Reshaping a minibinder for histidinol-phosphatase

The target is histidinol-phosphatase, an enzyme of histidine biosynthesis. The site is made mostly of loops, with a few helix and strand residues, and mixes aromatic, polar and charged side chains.

Target sequence: MKPEFKRFNDLKKEDINFDFHIHTNYTDGHSTPEEIIDKAIQLKLKAIAFTEHVNKTSFWFNEFSERINSLKDNDKLKIFLGIEAKANDFKGTIDATKEMIKKSDIIMGVVHRYPDDKGGLIPLEKIKDLSQDKAAEIEFNLAMGLLENNRDVNVLGHPFGIYSMFFNKLPEDYMKKLMIKALEKNIAIEINTKYLLENKKFFRLLREINPYVSIGSDAHDKEEIAKDFDIIKEEIKK

The starting minibinder, 72 residues long: MLKVKKNPKELRELYREMFKKGGFPDYEELMEYMEPVYLNYEENGGVIILDDKDNSPKEKVLKKILKKYPQL

Structure prediction before any mutation:
């Protein structure tokens, strides 16, 4: 059963009781799935999702999916299986296999890498050498490609996360356009507490556009689960 | 020619060890770096093949890995 996302203005503070962006020791995290589940129960969360880093060569995914599925049979915590997969191009393809997509409850499309003009990728360190306008345009077009053309993605992860790492700003007009398109397509916008920059602007846009939202800590250790969720609760009036 | 057999768990632990040693800004870049090596490994039934006469992109990546991670 896939998760249901609420529109931002329908959230109450007590609805901030799930974490849909969690990594494990299958990739770069420090905690096992079981340790994460135990912590989520201790925190009284209602649901979590394991949304691991994947690409088309993530050979471990079948074992991971079987392990997570074996842990879903409990009555204390709803557990979802997911992937975090980067946009490959401006046409909305993601770097995951059809099998990974079929097995997953959450298909999070993200922008992690910017293409160059020669069929390759701009080295991450060199993104700082782009103009702010060019970098924002690239990330916008990659994210918009996911929203417009990908039939499988149900969450747009940390939009403008890469841009903000290098320019420390939120491109407000572009973000608004992404939120409008996401609402049109019933794709949730991720509120990622690791990437909250210019919180006032971001939450004002969420209230104005009222898209569906997903919420995640981007935890890499069980102690990071639900970290900074109080920031989100403070932006919710009811 | 050198052949290194790794089961999937051993290969995943190699990725994690490489990430812990540093030099990759995030796990996605590690995965991208390893793609030619993984494709060779899978093509050869779970064996990494090192051939000093091979100038393909995967062998170039393997040579760089061996310089940084000689325990491969």
């Amino acid at each position: 059963m896939k998760p249901e996302f609420k529109r931002f203005n329908d959230l109450k503070k007590e609805d901030i009781n799930f974490d849909f962006h969690i990594h494990t020791n299958y990739t770069d995290g420090h905690s096992t799935p079981e340790e994460i589940i135990d912590k989520a129960i201790q925190l009284k969360l209602k649901a979590i999702a394991f949304t691991e880093h994947v690409n088309k060569t993530s050979f471990w995914f079948n074992e991971f999916s079987e392990r997570i599925n074996s842990l879903k049979d409990n009555d204390k915590l709803k557990i979802f299986l997911g992937i975090e997969a980067k946009a490959n191009d401006f046409k909305g393809t993601i770097d995951a296999t059809k099998e990974m997509i079929k097995k997953s409850d959450i298909i999070m499309g993200v922008v992690h890498r910017y293409p160059d003009d020669k069929g390759g990728l701009i080295p991450l360190e060199k993104i700082k050498d782009l103009s702010q306008d060019k970098a924002a345009e690239i990330e916008f077009n990659l994210a918009m490609g996911l929203l417009e053309n990908n039939r499988d993605v149900n969450v747009l992860g940390h939009p403008f996360g890469i841009y903000s790492m290098f320019f420390n700003k939120l491109p407000e007009d572009y973000m608004k356009k992404l939120m409008i398109k996401a609402l049109e397509k019933n794709i949730a916008i991720e509120i990622n507490t690791k990437y909250l920059l210019e919180n006032k602007k971001f939450f004002r846009l969420l209230r104005e556009i009222n898209p569906y939202v997903s919420i995640g800590s981007d935890a890499h250790d069980k102690e990071e689960i639900a970290k900074d969720f109080d920031i989100i609760k403070e932006e919710i009036k009811k | 020619m050198l052949k290194v057999k790794k089961n999937p768990k051993e290969l995943r632990e190699l990725y994690r060890e490489m990430f812990k040693k540093g030099g990759f800004p995030d796990y996605e870049e590690l995965m991208e770096y390893m793609e030619p090596v993984y494709l060779n490994y899978e093509e050869n039934g779970g064996v990494i093949i090192l051939d000093d006469k091979d100038n393909s992109p995967k062998e170039k990546v393997l040579k760089k890995i061996l310089k940084k991670y000689p325990q491969l």

All structures and effects on binding here are computed estimates, and none has been tested experimentally. Each variant is made from, and compared with, the best design so far, called the incumbent.

The first variant changes the binder's tyrosine 41 to tryptophan, and the predicted effect is positive. Neither side chain, on the second helix, makes steady contact with the target, and elsewhere binder Glu32 stops packing against target Arg113. The contacts do not explain the gain, but Trp41 is carried forward.

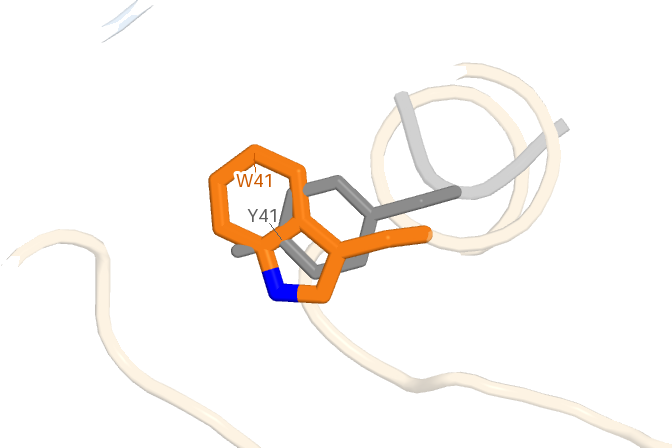
Tyrosine 41 to tryptophan, old side chain in gray and new in orange, with no target residue (blue in other close-ups) near enough to draw. Dashes in these pictures mark polar contacts in a single prediction; the text follows the consensus of the predictions, so the two can differ.

Changing methionine 31 to glutamine scores below the incumbent. From the second helix, Met31 rests against the target's His53, Val54 and Asn55. Glutamine keeps only Asn55 of these and adds a hydrogen bond to target Ser58, which apparently does not repay the lost nonpolar packing.

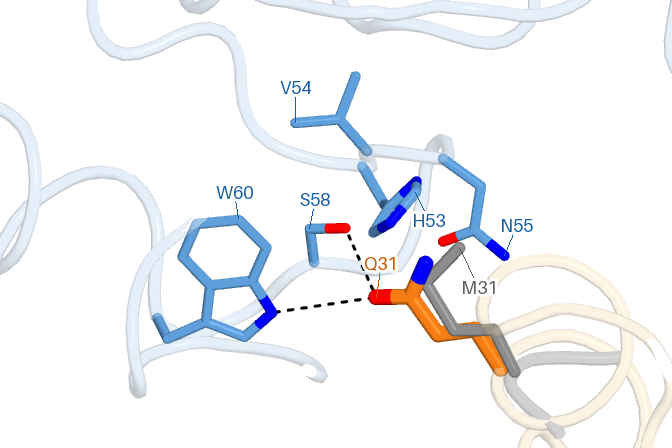
Methionine 31 to glutamine, beside target His53, Val54, Asn55 and Ser58.

Next come arginine 16 to threonine and tyrosine 38 to leucine, with a strongly negative predicted effect. Arg16, on the first helix, hydrogen-bonds to the target's backbone at Asn25, Thr27 and Gly29, while Tyr38, on the second, lies against target Thr57 and Phe59. The variant cannot be placed reliably on the target, so its contacts are unknown, and neither replacement can be blamed alone.

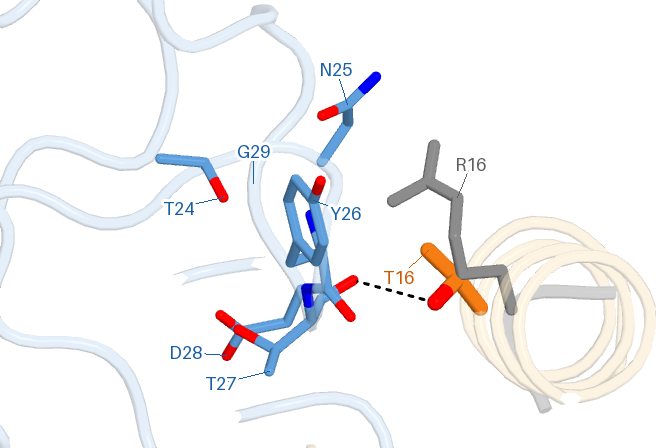
Arginine 16 to threonine, with target residues Thr24 through Gly29.

Pairing arginine 16 to serine with methionine 31 to glutamine scores below the incumbent. Ser16 only grazes target Asn25 and Thr27, probably too short to reach the backbone as arginine does, and Gln31 hardly meets target Asn55 and Ser58. Since Gln31 is unfavorable by itself, serine's share is unclear.

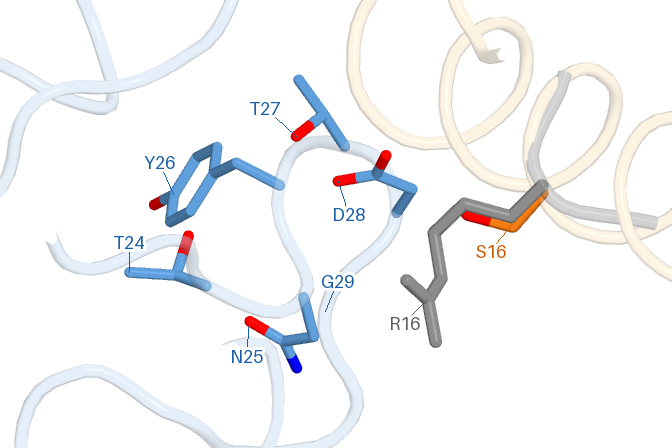
Arginine 16 to serine, with target residues Thr24 through Gly29.

The variant taking arginine 12 to tyrosine scores far below the incumbent. Arg12, on the first helix, lies along the target's Tyr26, Phe59 and Trp60 and hydrogen-bonds to the backbone of its Asn25. Tyrosine still meets Tyr26 and Phe59 but loses Trp60 and the bond, suggesting that this spot needs more than an aromatic ring.

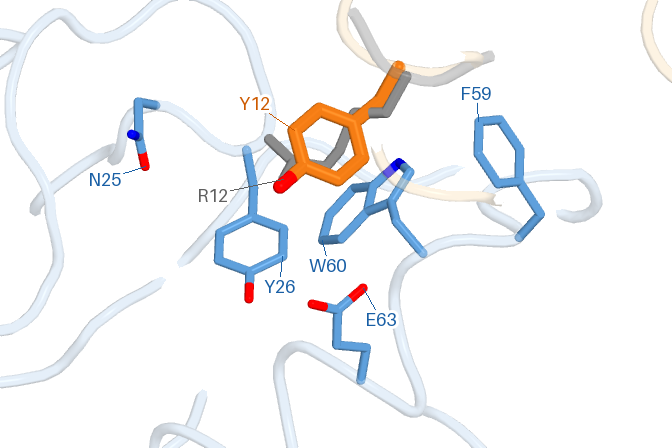
Arginine 12 to tyrosine, near target Asn25, Tyr26, Phe59 and Trp60.

For proline 8 to leucine together with leucine 11 to tyrosine, the predicted effect is negative. Both first-helix positions touch target Phe59 before and after, so the contacts offer no clear reason. The larger side chains may fit less well around that ring.

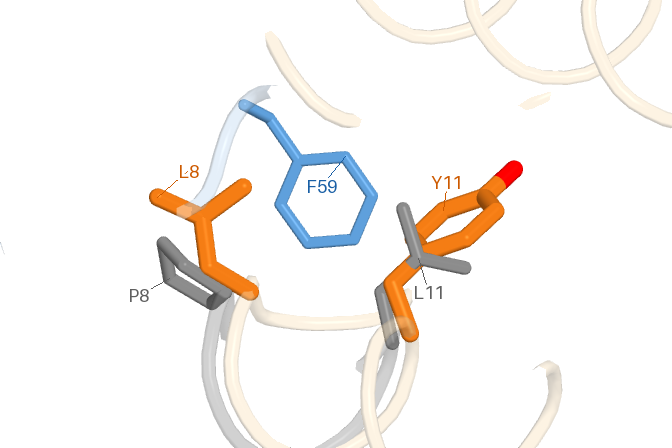
Proline 8 to leucine and leucine 11 to tyrosine, with target Phe59.

Switching methionine 31 to aspartate has a strongly negative predicted effect. No dependable bound arrangement emerges. A short, charged side chain is plausibly a poor substitute where methionine covers target His53, Val54 and Asn55, in keeping with the milder setback from neutral glutamine.

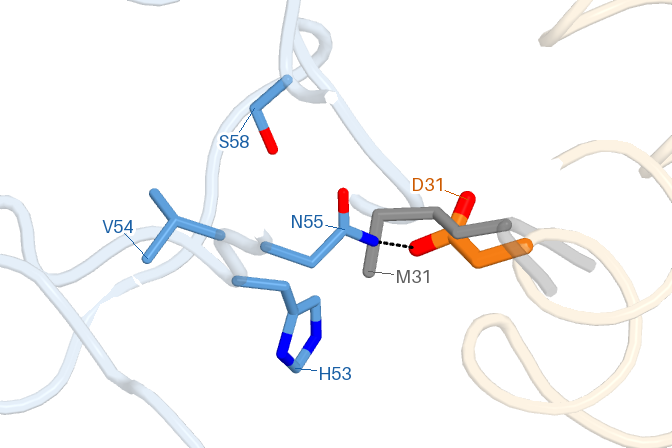
Methionine 31 to aspartate, beside target His53, Val54, Asn55 and Ser58.

With tyrosine 38 to glutamine, the design scores below the incumbent. Glutamine retains contact with target Thr57 and Phe59 and even hydrogen-bonds to the Thr57 backbone. However, binder Tyr27 loses its contact with target His53, and binder Met31 with target Val54, so the ring may help seat the whole second helix.

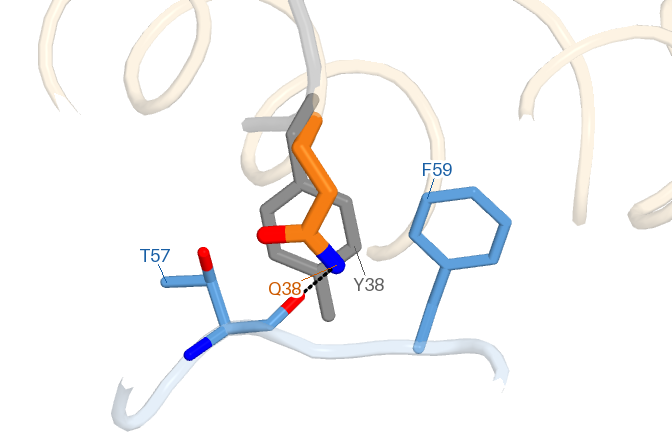
Tyrosine 38 to glutamine, with target Thr57 and Phe59.

Changing glutamate 29 to tryptophan leaves the prediction about the same, and the incumbent stays. Glu29, on the second helix, forms a salt bridge with target Arg113. Tryptophan gives that up but spreads over the target's Arg113, Pro123 and Leu124, perhaps trading charge pairing for packing of similar value.

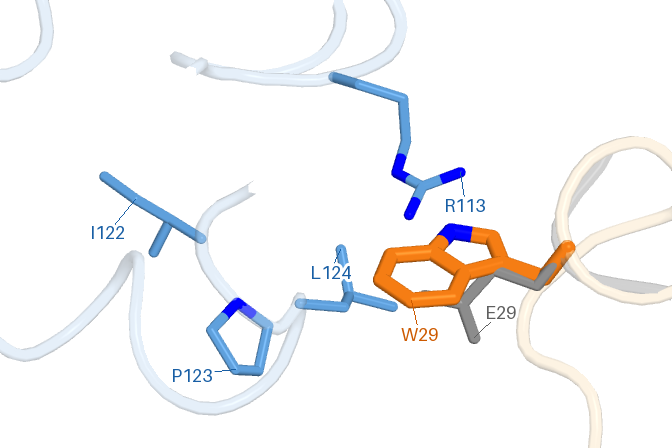
Glutamate 29 to tryptophan, near target Arg113, Pro123 and Leu124.

A variant combining arginine 12 to histidine and glutamate 32 to methionine scores about level with the incumbent and is not kept. Unlike tyrosine, His12 preserves contact with target Tyr26, Phe59 and Trp60 and makes a backbone hydrogen bond, now to Tyr26. On the second helix, Met32 leans on target Arg113 in place of a salt bridge, and binder Asp26 takes up that pairing. Binder Arg16 loses its bonds to target Thr27 and Gly29, so gains and losses may cancel.

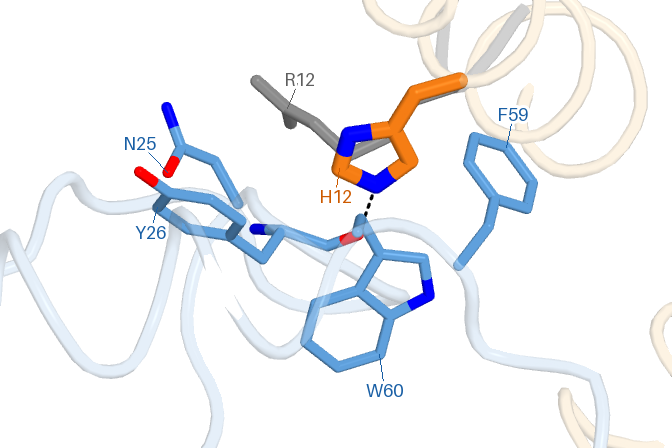
Arginine 12 to histidine, near target Asn25, Tyr26, Phe59 and Trp60.

The predicted effect of glutamate 29 to glutamine is neutral, leaving the incumbent in place. Glutamine stays against target Arg113 without the salt bridge, which suggests that the charge here is dispensable.

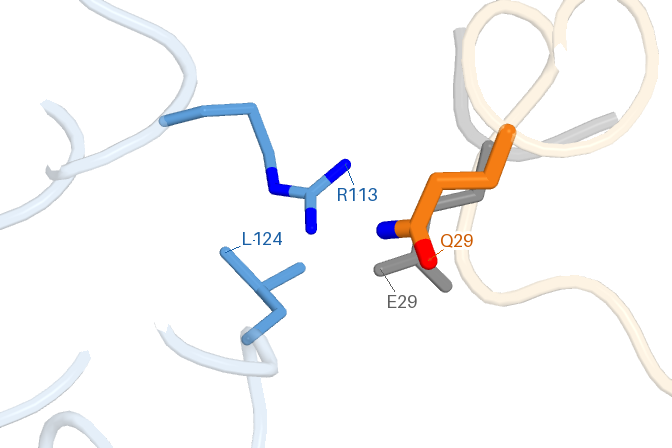
Glutamate 29 to glutamine, with target Arg113 and Leu124.

Taking glutamate 29 to threonine scores about even, so glutamate remains. The shorter side chain only brushes target Arg113, implying that even the packing at this position contributes little.

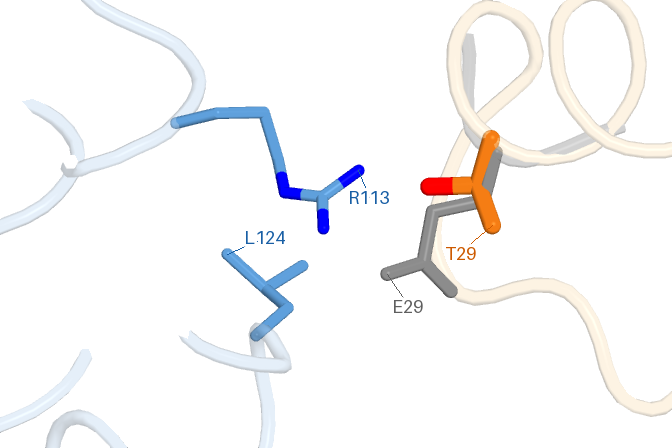
Glutamate 29 to threonine, with target Arg113 and Leu124.

Together, glutamate 32 to aspartate and tyrosine 38 to glutamate score below the incumbent. Asp32 forms salt bridges with target Lys86 and Arg113 but sits near the like charge of target Asp95. Glu38 still touches target Thr57 and Phe59, yet binder Pro8 and Leu11 lose Phe59, and binder Arg12 loses its bond to target Asn25. Either repulsion or a loosened first helix could be responsible.

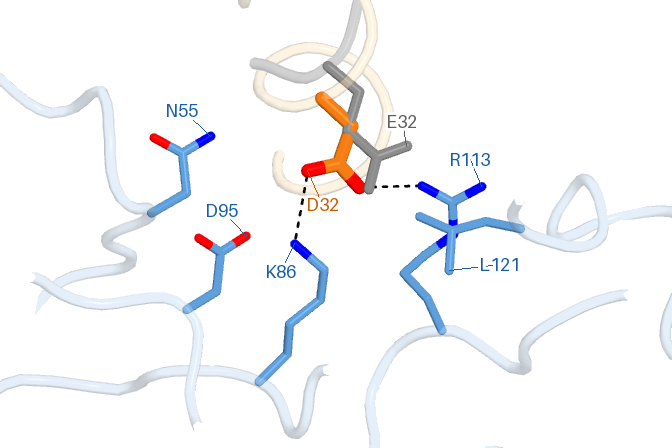
Glutamate 32 to aspartate, among target Lys86, Asp95 and Arg113.

For lysine 6 to leucine with glutamate 28 to aspartate, the predicted effect is positive, and both join the incumbent. Position 6, in a loop, has no lasting target contact either way. The binder's new Asp28, on the second helix, touches and hydrogen-bonds to target His112 just as glutamate does, while binder Glu35 loses a salt bridge with target Lys56. These contacts leave the gain unexplained, and neither replacement can claim it alone.

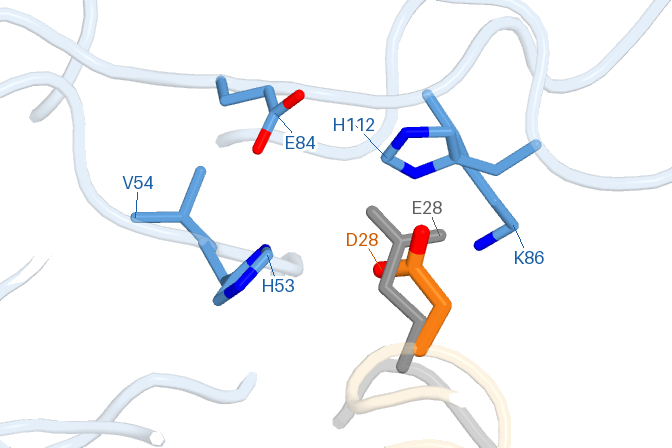
Glutamate 28 to aspartate, near target His53, Glu84, Lys86 and His112.

Changing glutamate 35 to lysine makes little predicted difference and is not adopted. Both side chains reach target Thr57 from the second helix, so that contact seems indifferent to charge. Binder Glu32 also loses its salt bridge with target Arg113, with no evident net cost.

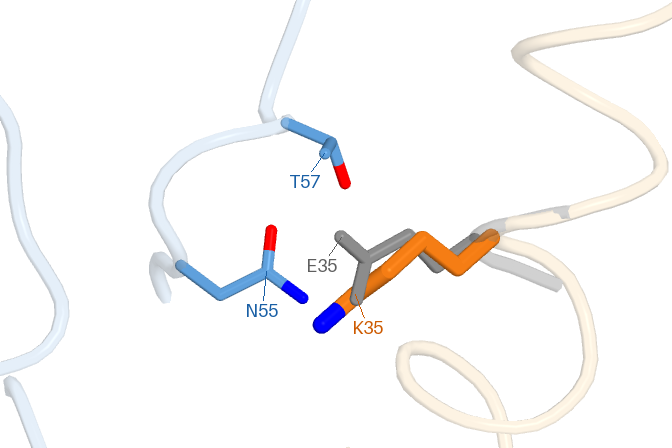
Glutamate 35 to lysine, with target Asn55 and Thr57.

The best design overall carries tyrosine 41 to tryptophan, lysine 6 to leucine and glutamate 28 to aspartate. It scores far above the start, and its interface is predicted with confidence.

Final sequence: MLKVKLNPKELRELYREMFKKGGFPDYDELMEYMEPVYLNWEENGGVIILDDKDNSPKEKVLKKILKKYPQL

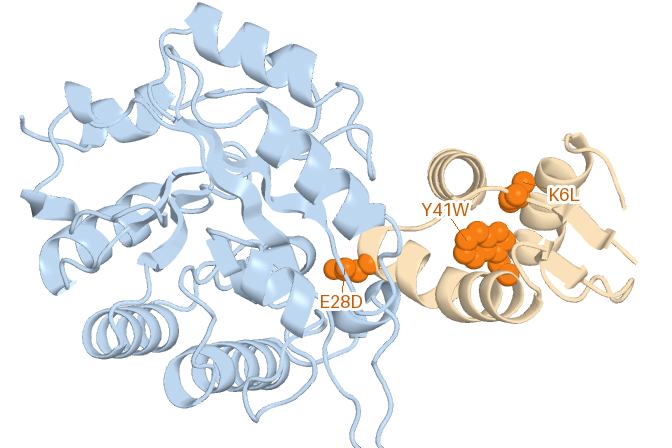
The final complex, target in pale blue and binder in pale orange, with side chains that differ from the start as orange spheres.

On the binder's first helix, the predictions favor side chains that hydrogen-bond to the target's loop backbone from Asn25 to Gly29. Arg12 does so while lying against the target's aromatic rings; histidine may serve there too, though it appears only in a pair. Long Arg16 also looks worth keeping, as do Pro8 and Leu11 around target Phe59, again on evidence from paired replacements.

On the second helix, they favor nonpolar Met31 against target His53 through Asn55, aromatic Tyr38 against target Thr57 and Phe59, and Asp28, introduced alongside Leu6, at target His112. Trp41 helps without steady contact, while binder positions 29 and 35 tolerate changes of charge. The replacements to avoid are tyrosine at 12, glutamine or aspartate at 31, glutamine at 38, and probably short side chains at 16. At both 31 and 38, a new hydrogen bond appears not to make up for lost packing.